# An antibody Fv against Arabidopsis DJ-1 homolog C

The starting design was an antibody Fv seated on loops and short helical stretches of Protein DJ-1 homolog C (DJ1C) from Arabidopsis thaliana. Nothing was measured: all structures and binding effects described here are computational predictions.

Target sequence: KKVLVPIGYGTEEIEAVVLVDVLRRAGADVTVASVEQKLEVEGSSGTRLLADVLISKCADQVYDLVALPGGMPGAVRLRDCEILEKIMKRQAEDKRLYGAISMAPAITLLPWGLLTRKRTTGHPAFFGKLPTFWAVKTNIQISGELTTSRGPGTSFQFALSLAEQLF

Starting design: VH: EVQLVQSGAEVKKPGASVKVSCKASGYTFTSYYIHWVRQAPGQGLEWIGGISPSGGDTWYRRKFQGRVTMTADTSTSTVYMELSSLRSEDTAVYYCAREPVYDSGWDYWGQGTLVTVSS VL: DVQVTQSPSSLSASVGDRVTITCRSSVSLLRKSGRTYLSWYLHKPGKAPQLLIYEVSNRFSGVPDRFSGSGSGTDFTLTISSLQPEDFATYYCQQYYETPYTFGQGTKVEIK

Backbone model:
Amino acid sequence: KKVLVPIGYGTEEIEAVVLVDVLRRAGADVTVASVEQKLEVEGSSGTRLLADVLISKCADQVYDLVALPGGMPGAVRLRDCEILEKIMKRQAEDKRLYGAISMAPAITLLPWGLLTRKRTTGHPAFFGKLPTFWAVKTNIQISGELTTSRGPGTSFQFALSLAEQLF
Amino acid sequence: EVQLVQSGAEVKKPGASVKVSCKASGYTFTSYYIHWVRQAPGQGLEWIGGISPSGGDTWYRRKFQGRVTMTADTSTSTVYMELSSLRSEDTAVYYCAREPVYDSGWDYWGQGTLVTVSS
Amino acid sequence: DVQVTQSPSSLSASVGDRVTITCRSSVSLLRKSGRTYLSWYLHKPGKAPQLLIYEVSNRFSGVPDRFSGSGSGTDFTLTISSLQPEDFATYYCQQYYETPYTFGQGTKVEIK
Repeated sequence: KKVLVPIGYGTEEIEAVVLVDVLRRAGADVTVASVEQKLEVEGSSGTRLLADVLISKCADQVYDLVALPGGMPGAVRLRDCEILEKIMKRQAEDKRLYGAISMAPAITLLPWGLLTRKRTTGHPAFFGKLPTFWAVKTNIQISGELTTSRGPGTSFQFALSLAEQLF
Repeated sequence: EVQLVQSGAEVKKPGASVKVSCKASGYTFTSYYIHWVRQAPGQGLEWIGGISPSGGDTWYRRKFQGRVTMTADTSTSTVYMELSSLRSEDTAVYYCAREPVYDSGWDYWGQGTLVTVSS
Repeated sequence: DVQVTQSPSSLSASVGDRVTITCRSSVSLLRKSGRTYLSWYLHKPGKAPQLLIYEVSNRFSGVPDRFSGSGSGTDFTLTISSLQPEDFATYYCQQYYETPYTFGQGTKVEIK
């Protein structure tokens, strides 16, 4: 099972590292891709993370799961990556699994139109930006191929839910 | 002095496999991706795929998926490309080239390895 | 897949001539970062390809000033301001915006 976890400047470290660690321990082939101009990125709390590759290398790959960490400005950096947007739209169109935690549902997925008719949750501070009719306040929300979660405190639950869905 | 030195020419029969090596020197091996490109007679350059030597991540052009395997040996600073189920249209000169890990031009290339597939 | 198309396929020129080769991409190669992911290579038979220009207009170390690159978004040009005997080769543009990476068909420059 192939998994993509993109990261950028200001990515939330707990959310990213828990995703990668849990999914790799479950047996997934996880690629950490930087959306920046280099492999080393500084997370939202100052931790230096080293990606495996730049996102440009991922454009033609097919992933069983793409999982987006949150963080500020991390979620904005992911939103503004044209290659990642194309990957995610193709993921959704092909009905393959994707996930977003914390700020990513509202900041990253919503502008891409990937929350249409999907029950979603997200970071409490950005919950009001989610479509009112479809927003829910659960720790984990699965809506078809999309899984969303709230923040660093739910990172393990989020990653374990994705692992269960992959295997 | 950056160098990429490839293994010598190969003659293979259809259905066989070939493994081409690319030995790097003069730079930090794990700081650069290695790409493989081929040129069939009378044709242009065709990208095959690449590898990150530090983590072993690979990415292959879809037409080669299932027939190509790239590996790296950091102890010898060598990348290998193996192409299986060879056909006559695989006859080409195969090049390795390095790319800085920040999406840049491919600044140094190997000398090329001629692979001839004929009965 | 991102396609890049060169023209002309071949040309004949004399030493000292100004030579222009064009490359057109099927999609913009510009990212929001402001960087544009197009390079030019020189290739002589029996030799390794050589990087000339990266990121549209940046000459690689050691490349003579007579080589220059220009362009934007989808349309790019390599110019050789005064052709020299050693410039007789095939030239390729290449997009490195995203995989699969693709090269133009090549432009063969022949000395008259």

Numbering runs sequentially along each chain, without an antibody convention. Target Lys57 lay among heavy-chain Tyr33 and Trp59 and light-chain Thr99 and Tyr101, forming salt bridges with heavy-chain Glu99 and Asp103. CDR-H2 faced target Asp52 and Val53, while CDR-L1 and CDR-L3 reached the target helix carrying Asp80, Glu82, Ile83 and Lys86. Each variant was built on the best design so far, the incumbent, and compared with it.

## CDR-H2 and the light-chain loops

Heavy-chain Ser52Asp with light-chain Pro100Trp ranked far lower than the start. Ser52 had grazed target Asp52, and Pro100 had rested against target Asp60. The variant could not be placed reliably. Repulsion between aspartates or a bulky ring in CDR-L3 could have been responsible.

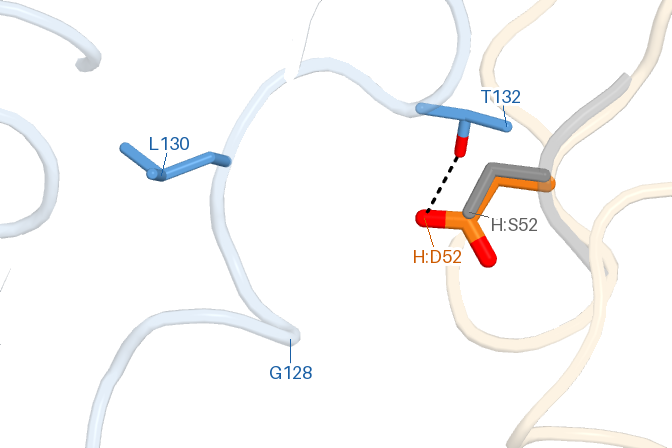
Heavy-chain Ser52Asp, with the old binder overlaid on the new pose, showing the old side chain in gray, the new in orange, and target Gly128, Leu130 and Thr132 in blue. These views use one predicted model apiece and draw its polar contacts as dashes; the text counts only contacts that most of the models share.

Pairing heavy-chain Thr58Ala with light-chain Arg31Thr made the modelled interaction much weaker, with no dependable pose. Thr58 had only brushed target Gln61, as Arg31 had target Ser56, Glu82 and Ile83. Such slight contacts did not explain the loss.

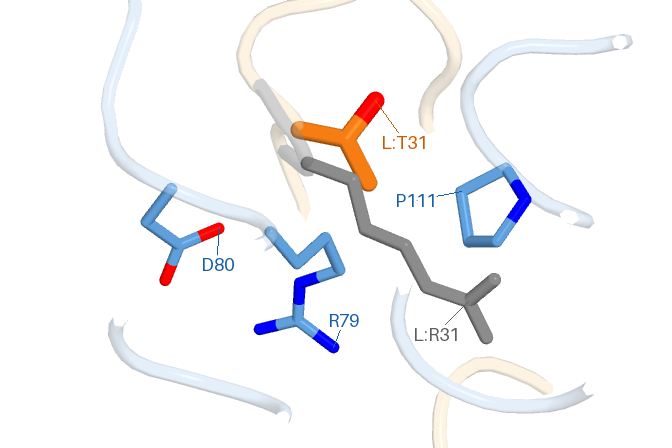
Light-chain Arg31Thr in overlay, with target Arg79, Asp80 and Pro111.

Heavy-chain Ser52Asn and Gly55Ser together ranked higher and became the incumbent. Asn52 hydrogen-bonded to the backbone of target Asp52, and Ser55 packed against that residue, where glycine had made no lasting contact. Heavy-chain Asp57 and Tyr60 also gained hydrogen bonds to target Thr31 and Gln61, respectively. Neutral polar groups seemed to suit this acidic spot, though neither substitution was tested alone.

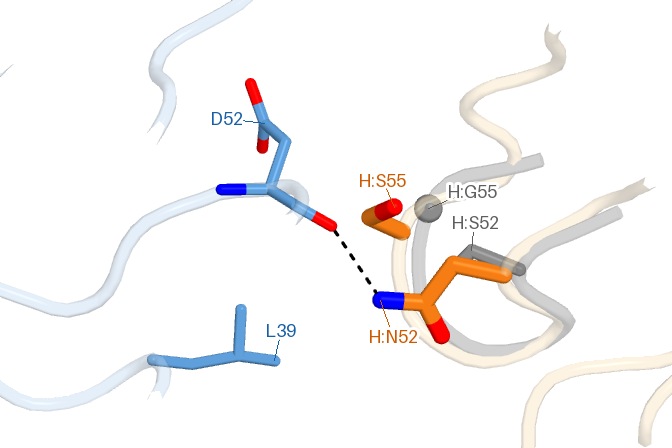
Heavy-chain Ser52Asn and Gly55Ser with target Leu39 and Asp52.

Light-chain Arg31Asp, on its own, ranked far lower and left the pose uncertain. Although the arginine had only skimmed the surface, it lay near target Glu82, so reversing its charge plausibly introduced repulsion.

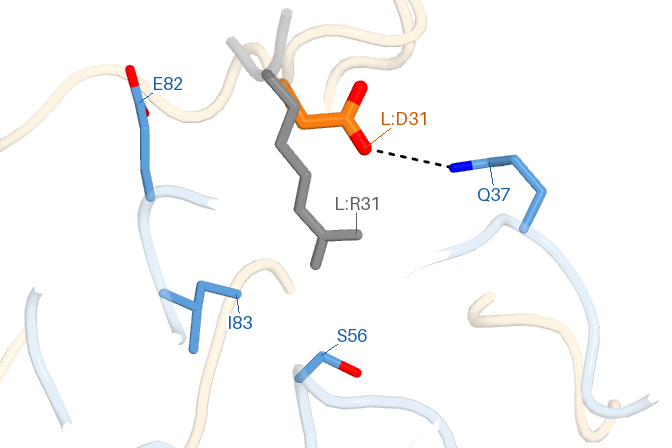
Light-chain Arg31Asp with target Gln37, Ser56, Glu82 and Ile83.

With heavy-chain Asn52His and Asp57Phe, the modelled interaction became much weaker. His52 kept the bond to the backbone of target Asp52. Phe57 lay against target Thr31 and Val53 but could not hydrogen-bond to Thr31 as the aspartate had. Heavy-chain Trp59 also lost its packing with target Val53, and heavy-chain Tyr60 its bond to target Gln61, suggesting that the larger side chains disturbed the loop's seating.

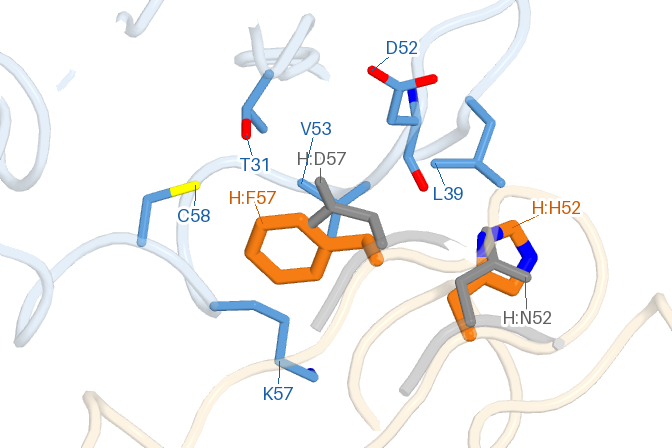
Heavy-chain Asn52His and Asp57Phe with target Thr31, Asp52 and Val53.

Light-chain Lys32Gln ranked far below the incumbent. The lysine had packed against target Glu82 and bonded to it through its own backbone, whereas the glutamine variant had no convincing placement. Since glutamine offers the same backbone, the missing positive charge beside an acidic helix was a likely cause.

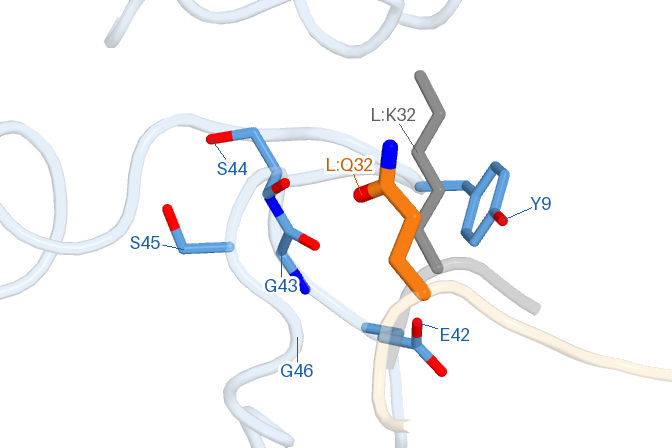
Light-chain Lys32Gln in overlay, with target Tyr9, Glu42 and Ser44.

The modelled interaction grew stronger with heavy-chain Asp57Glu and light-chain Arg35Lys, and both were carried forward. Glu57 kept the hydrogen bond to target Thr31 and added packing there, despite remaining near the like charge of target Asp52. Lys35 similarly kept the arginine's bond to target Gln37 and added packing. The closer fit may have outweighed losses elsewhere, including the bond from light-chain Tyr101 to target Ser56, but the credit could not be divided.

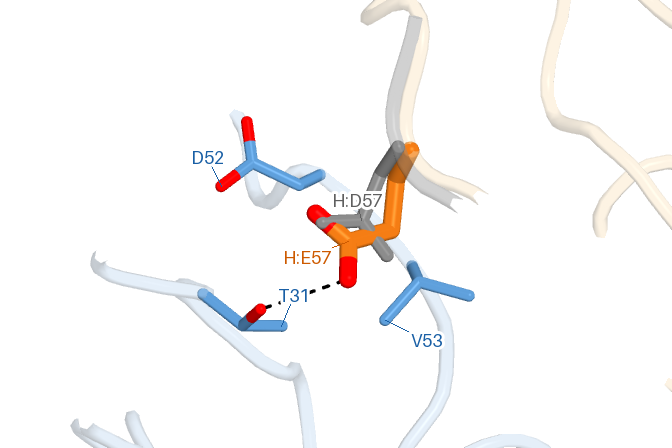
Heavy-chain Asp57Glu with target Thr31, Asp52 and Val53.

## The pocket around target Lys57 and its flanks

Heavy-chain Glu57Gln with Trp59Tyr ranked about level, so the incumbent stayed. Gln57 retained the bond to target Thr31 while removing a negative charge beside target Asp52, and Tyr59 covered target Val53 and Lys57 as tryptophan had. Hydrogen bonding may have mattered more than charge at heavy-chain position 57, unless the two substitutions offset each other.

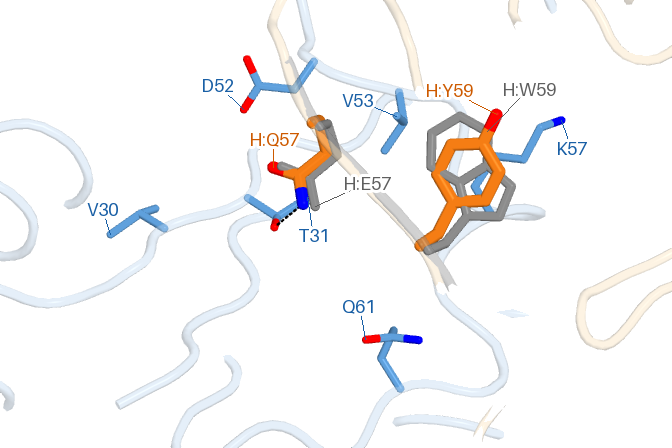
Heavy-chain Glu57Gln and Trp59Tyr with target Thr31, Asp52, Val53 and Lys57.

Combining heavy-chain His35Trp and Trp59Met gave a far lower rank and no trustworthy pose. His35 had sat at the edge of contact with target Lys57, so tryptophan might have crowded the pocket. Methionine, meanwhile, removed the flat ring that had lain against target Val53 and Lys57.

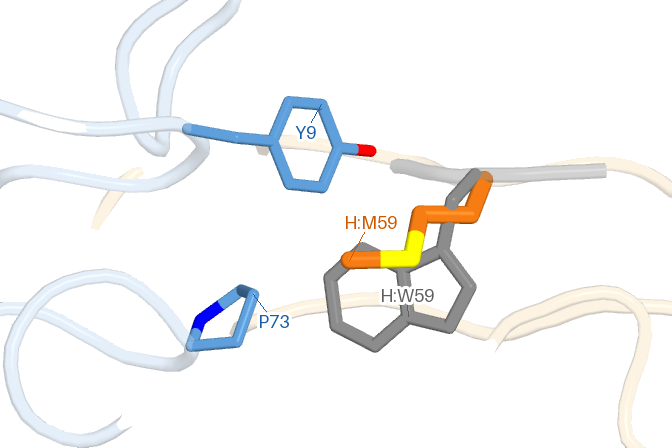
Heavy-chain Trp59Met in overlay, with target Tyr9 and Pro73.

Heavy-chain Tyr33Glu with light-chain Thr99Phe greatly weakened the modelled interaction. Tyr33 had packed against target Val53 and Lys57 and bonded to the backbone of target Leu54. Thr99 had hydrogen-bonded to the target backbone at Ser56, Lys57, Ala59 and Asp60. No reliable pose emerged, perhaps because phenylalanine lacked threonine's hydroxyl and compact shape, or because glutamate was a poor packing partner.

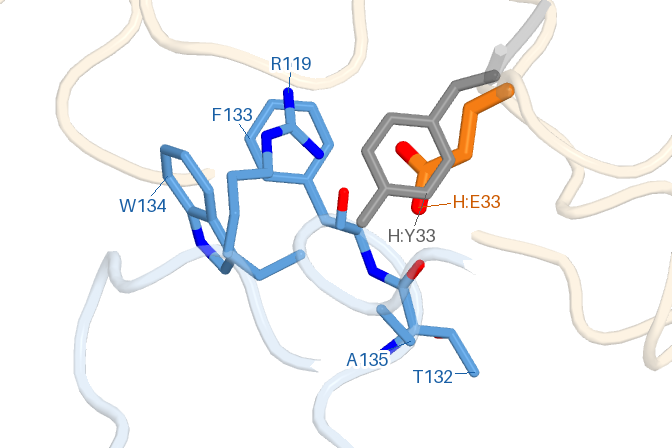
Heavy-chain Tyr33Glu in overlay, with target Arg119, Phe133 and Trp134.

A variant carrying heavy-chain Trp59Phe and light-chain Val27Glu ranked slightly higher and took over as incumbent. Phe59 preserved the packing against target Val53 and Lys57. Glu27 formed a salt bridge with target Lys86, where valine had made no consistent contact. That charge pair could explain the small gain, although it was not tested apart from the smaller ring.

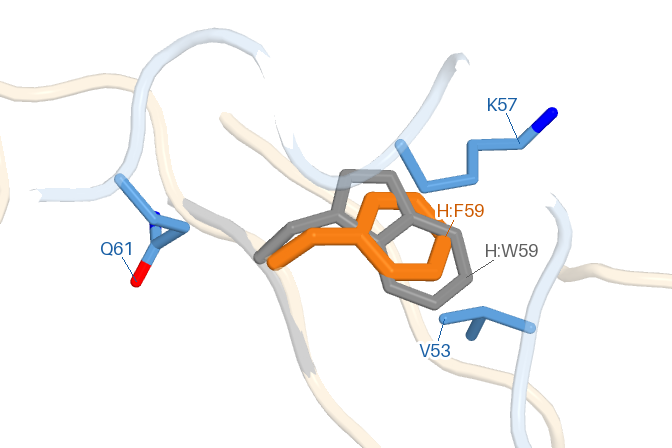
Heavy-chain Trp59Phe with target Val53, Lys57 and Gln61.

Heavy-chain Tyr33Gly plus light-chain Tyr101Gln ranked far lower, with the pose unresolved. Both tyrosines had flanked target Lys57, and Tyr101 had also hydrogen-bonded to it and to target Ser56. Removing both rings probably opened up the lysine's pocket.

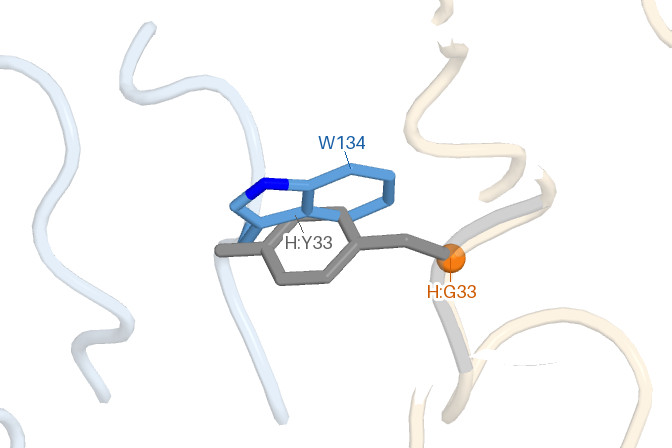
Heavy-chain Tyr33Gly in overlay, with target Trp134.

Heavy-chain Tyr33Leu alone left the modelled interaction essentially unchanged and was not kept. Leucine still lay against target Lys57 but gave up the contact with target Val53 and the bond to the Leu54 backbone. Hydrophobic contact with the lysine's long side chain apparently sufficed here.

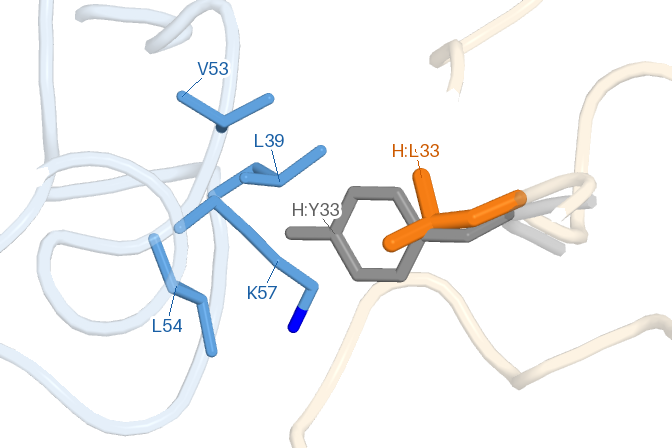
Heavy-chain Tyr33Leu with target Leu39, Val53, Leu54 and Lys57.

Heavy-chain His35Arg with light-chain Tyr101Arg ranked far lower and could not be positioned with confidence. His35 had just reached target Lys57, while Tyr101 had both packed against it and bonded to it. Arginines in their place would be expected to repel the lysine and perhaps crowd it.

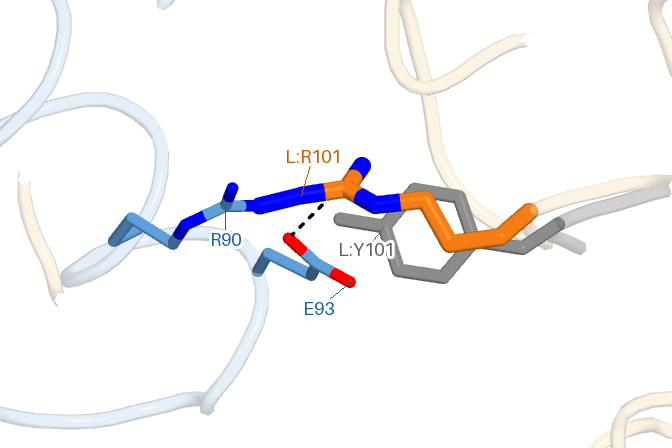
Light-chain Tyr101Arg in overlay, with target Arg90 and Glu93.

## The whole interface

The best design carried heavy-chain Ser52Asn, Gly55Ser, Asp57Glu and Trp59Phe with light-chain Val27Glu and Arg35Lys. It ranked far higher than the start, and its interface was predicted with confidence.

Final design: VH: EVQLVQSGAEVKKPGASVKVSCKASGYTFTSYYIHWVRQAPGQGLEWIGGINPSSGETFYRRKFQGRVTMTADTSTSTVYMELSSLRSEDTAVYYCAREPVYDSGWDYWGQGTLVTVSS VL: DVQVTQSPSSLSASVGDRVTITCRSSESLLRKSGKTYLSWYLHKPGKAPQLLIYEVSNRFSGVPDRFSGSGSGTDFTLTISSLQPEDFATYYCQQYYETPYTFGQGTKVEIK

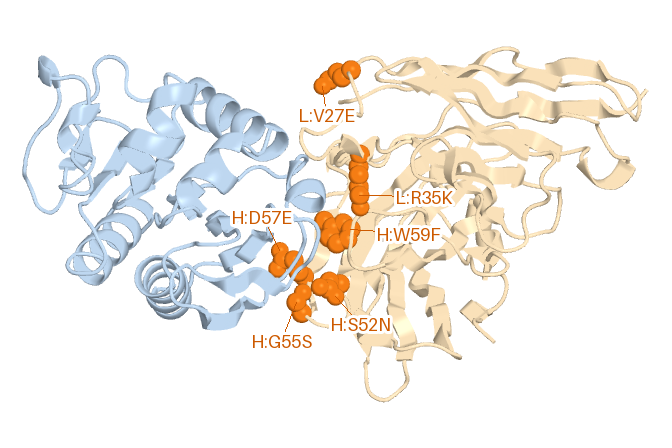
The final complex, with the target in pale blue, the binder in pale orange and side chains that differ from the start as orange spheres.

The predictions favored enclosing target Lys57 with acids at heavy-chain 99 and 103, an aromatic ring at heavy-chain 59, tyrosine or leucine at heavy-chain 33, and light-chain Thr99 and Tyr101. Near target Asp52 and Thr31, they favored small neutral polar residues at heavy-chain 52 and 55 and a longer hydrogen-bonding side chain at 57. On the light chain, they favored positive charge at 31 and 32 facing target Asp80 and Glu82, glutamates at 27 and 98 facing target Lys86, and a hydrogen-bond donor at 35 for target Gln37.

The clearest changes to avoid were reversing the charge at light-chain 31 and removing it at 32. On the less direct evidence of paired substitutions, the predictions also disfavored bulky rings at light-chain 99 and 100 or heavy-chain 57, an acid at heavy-chain 52, and crowding, hollowing out or adding positive charge to the pocket for target Lys57.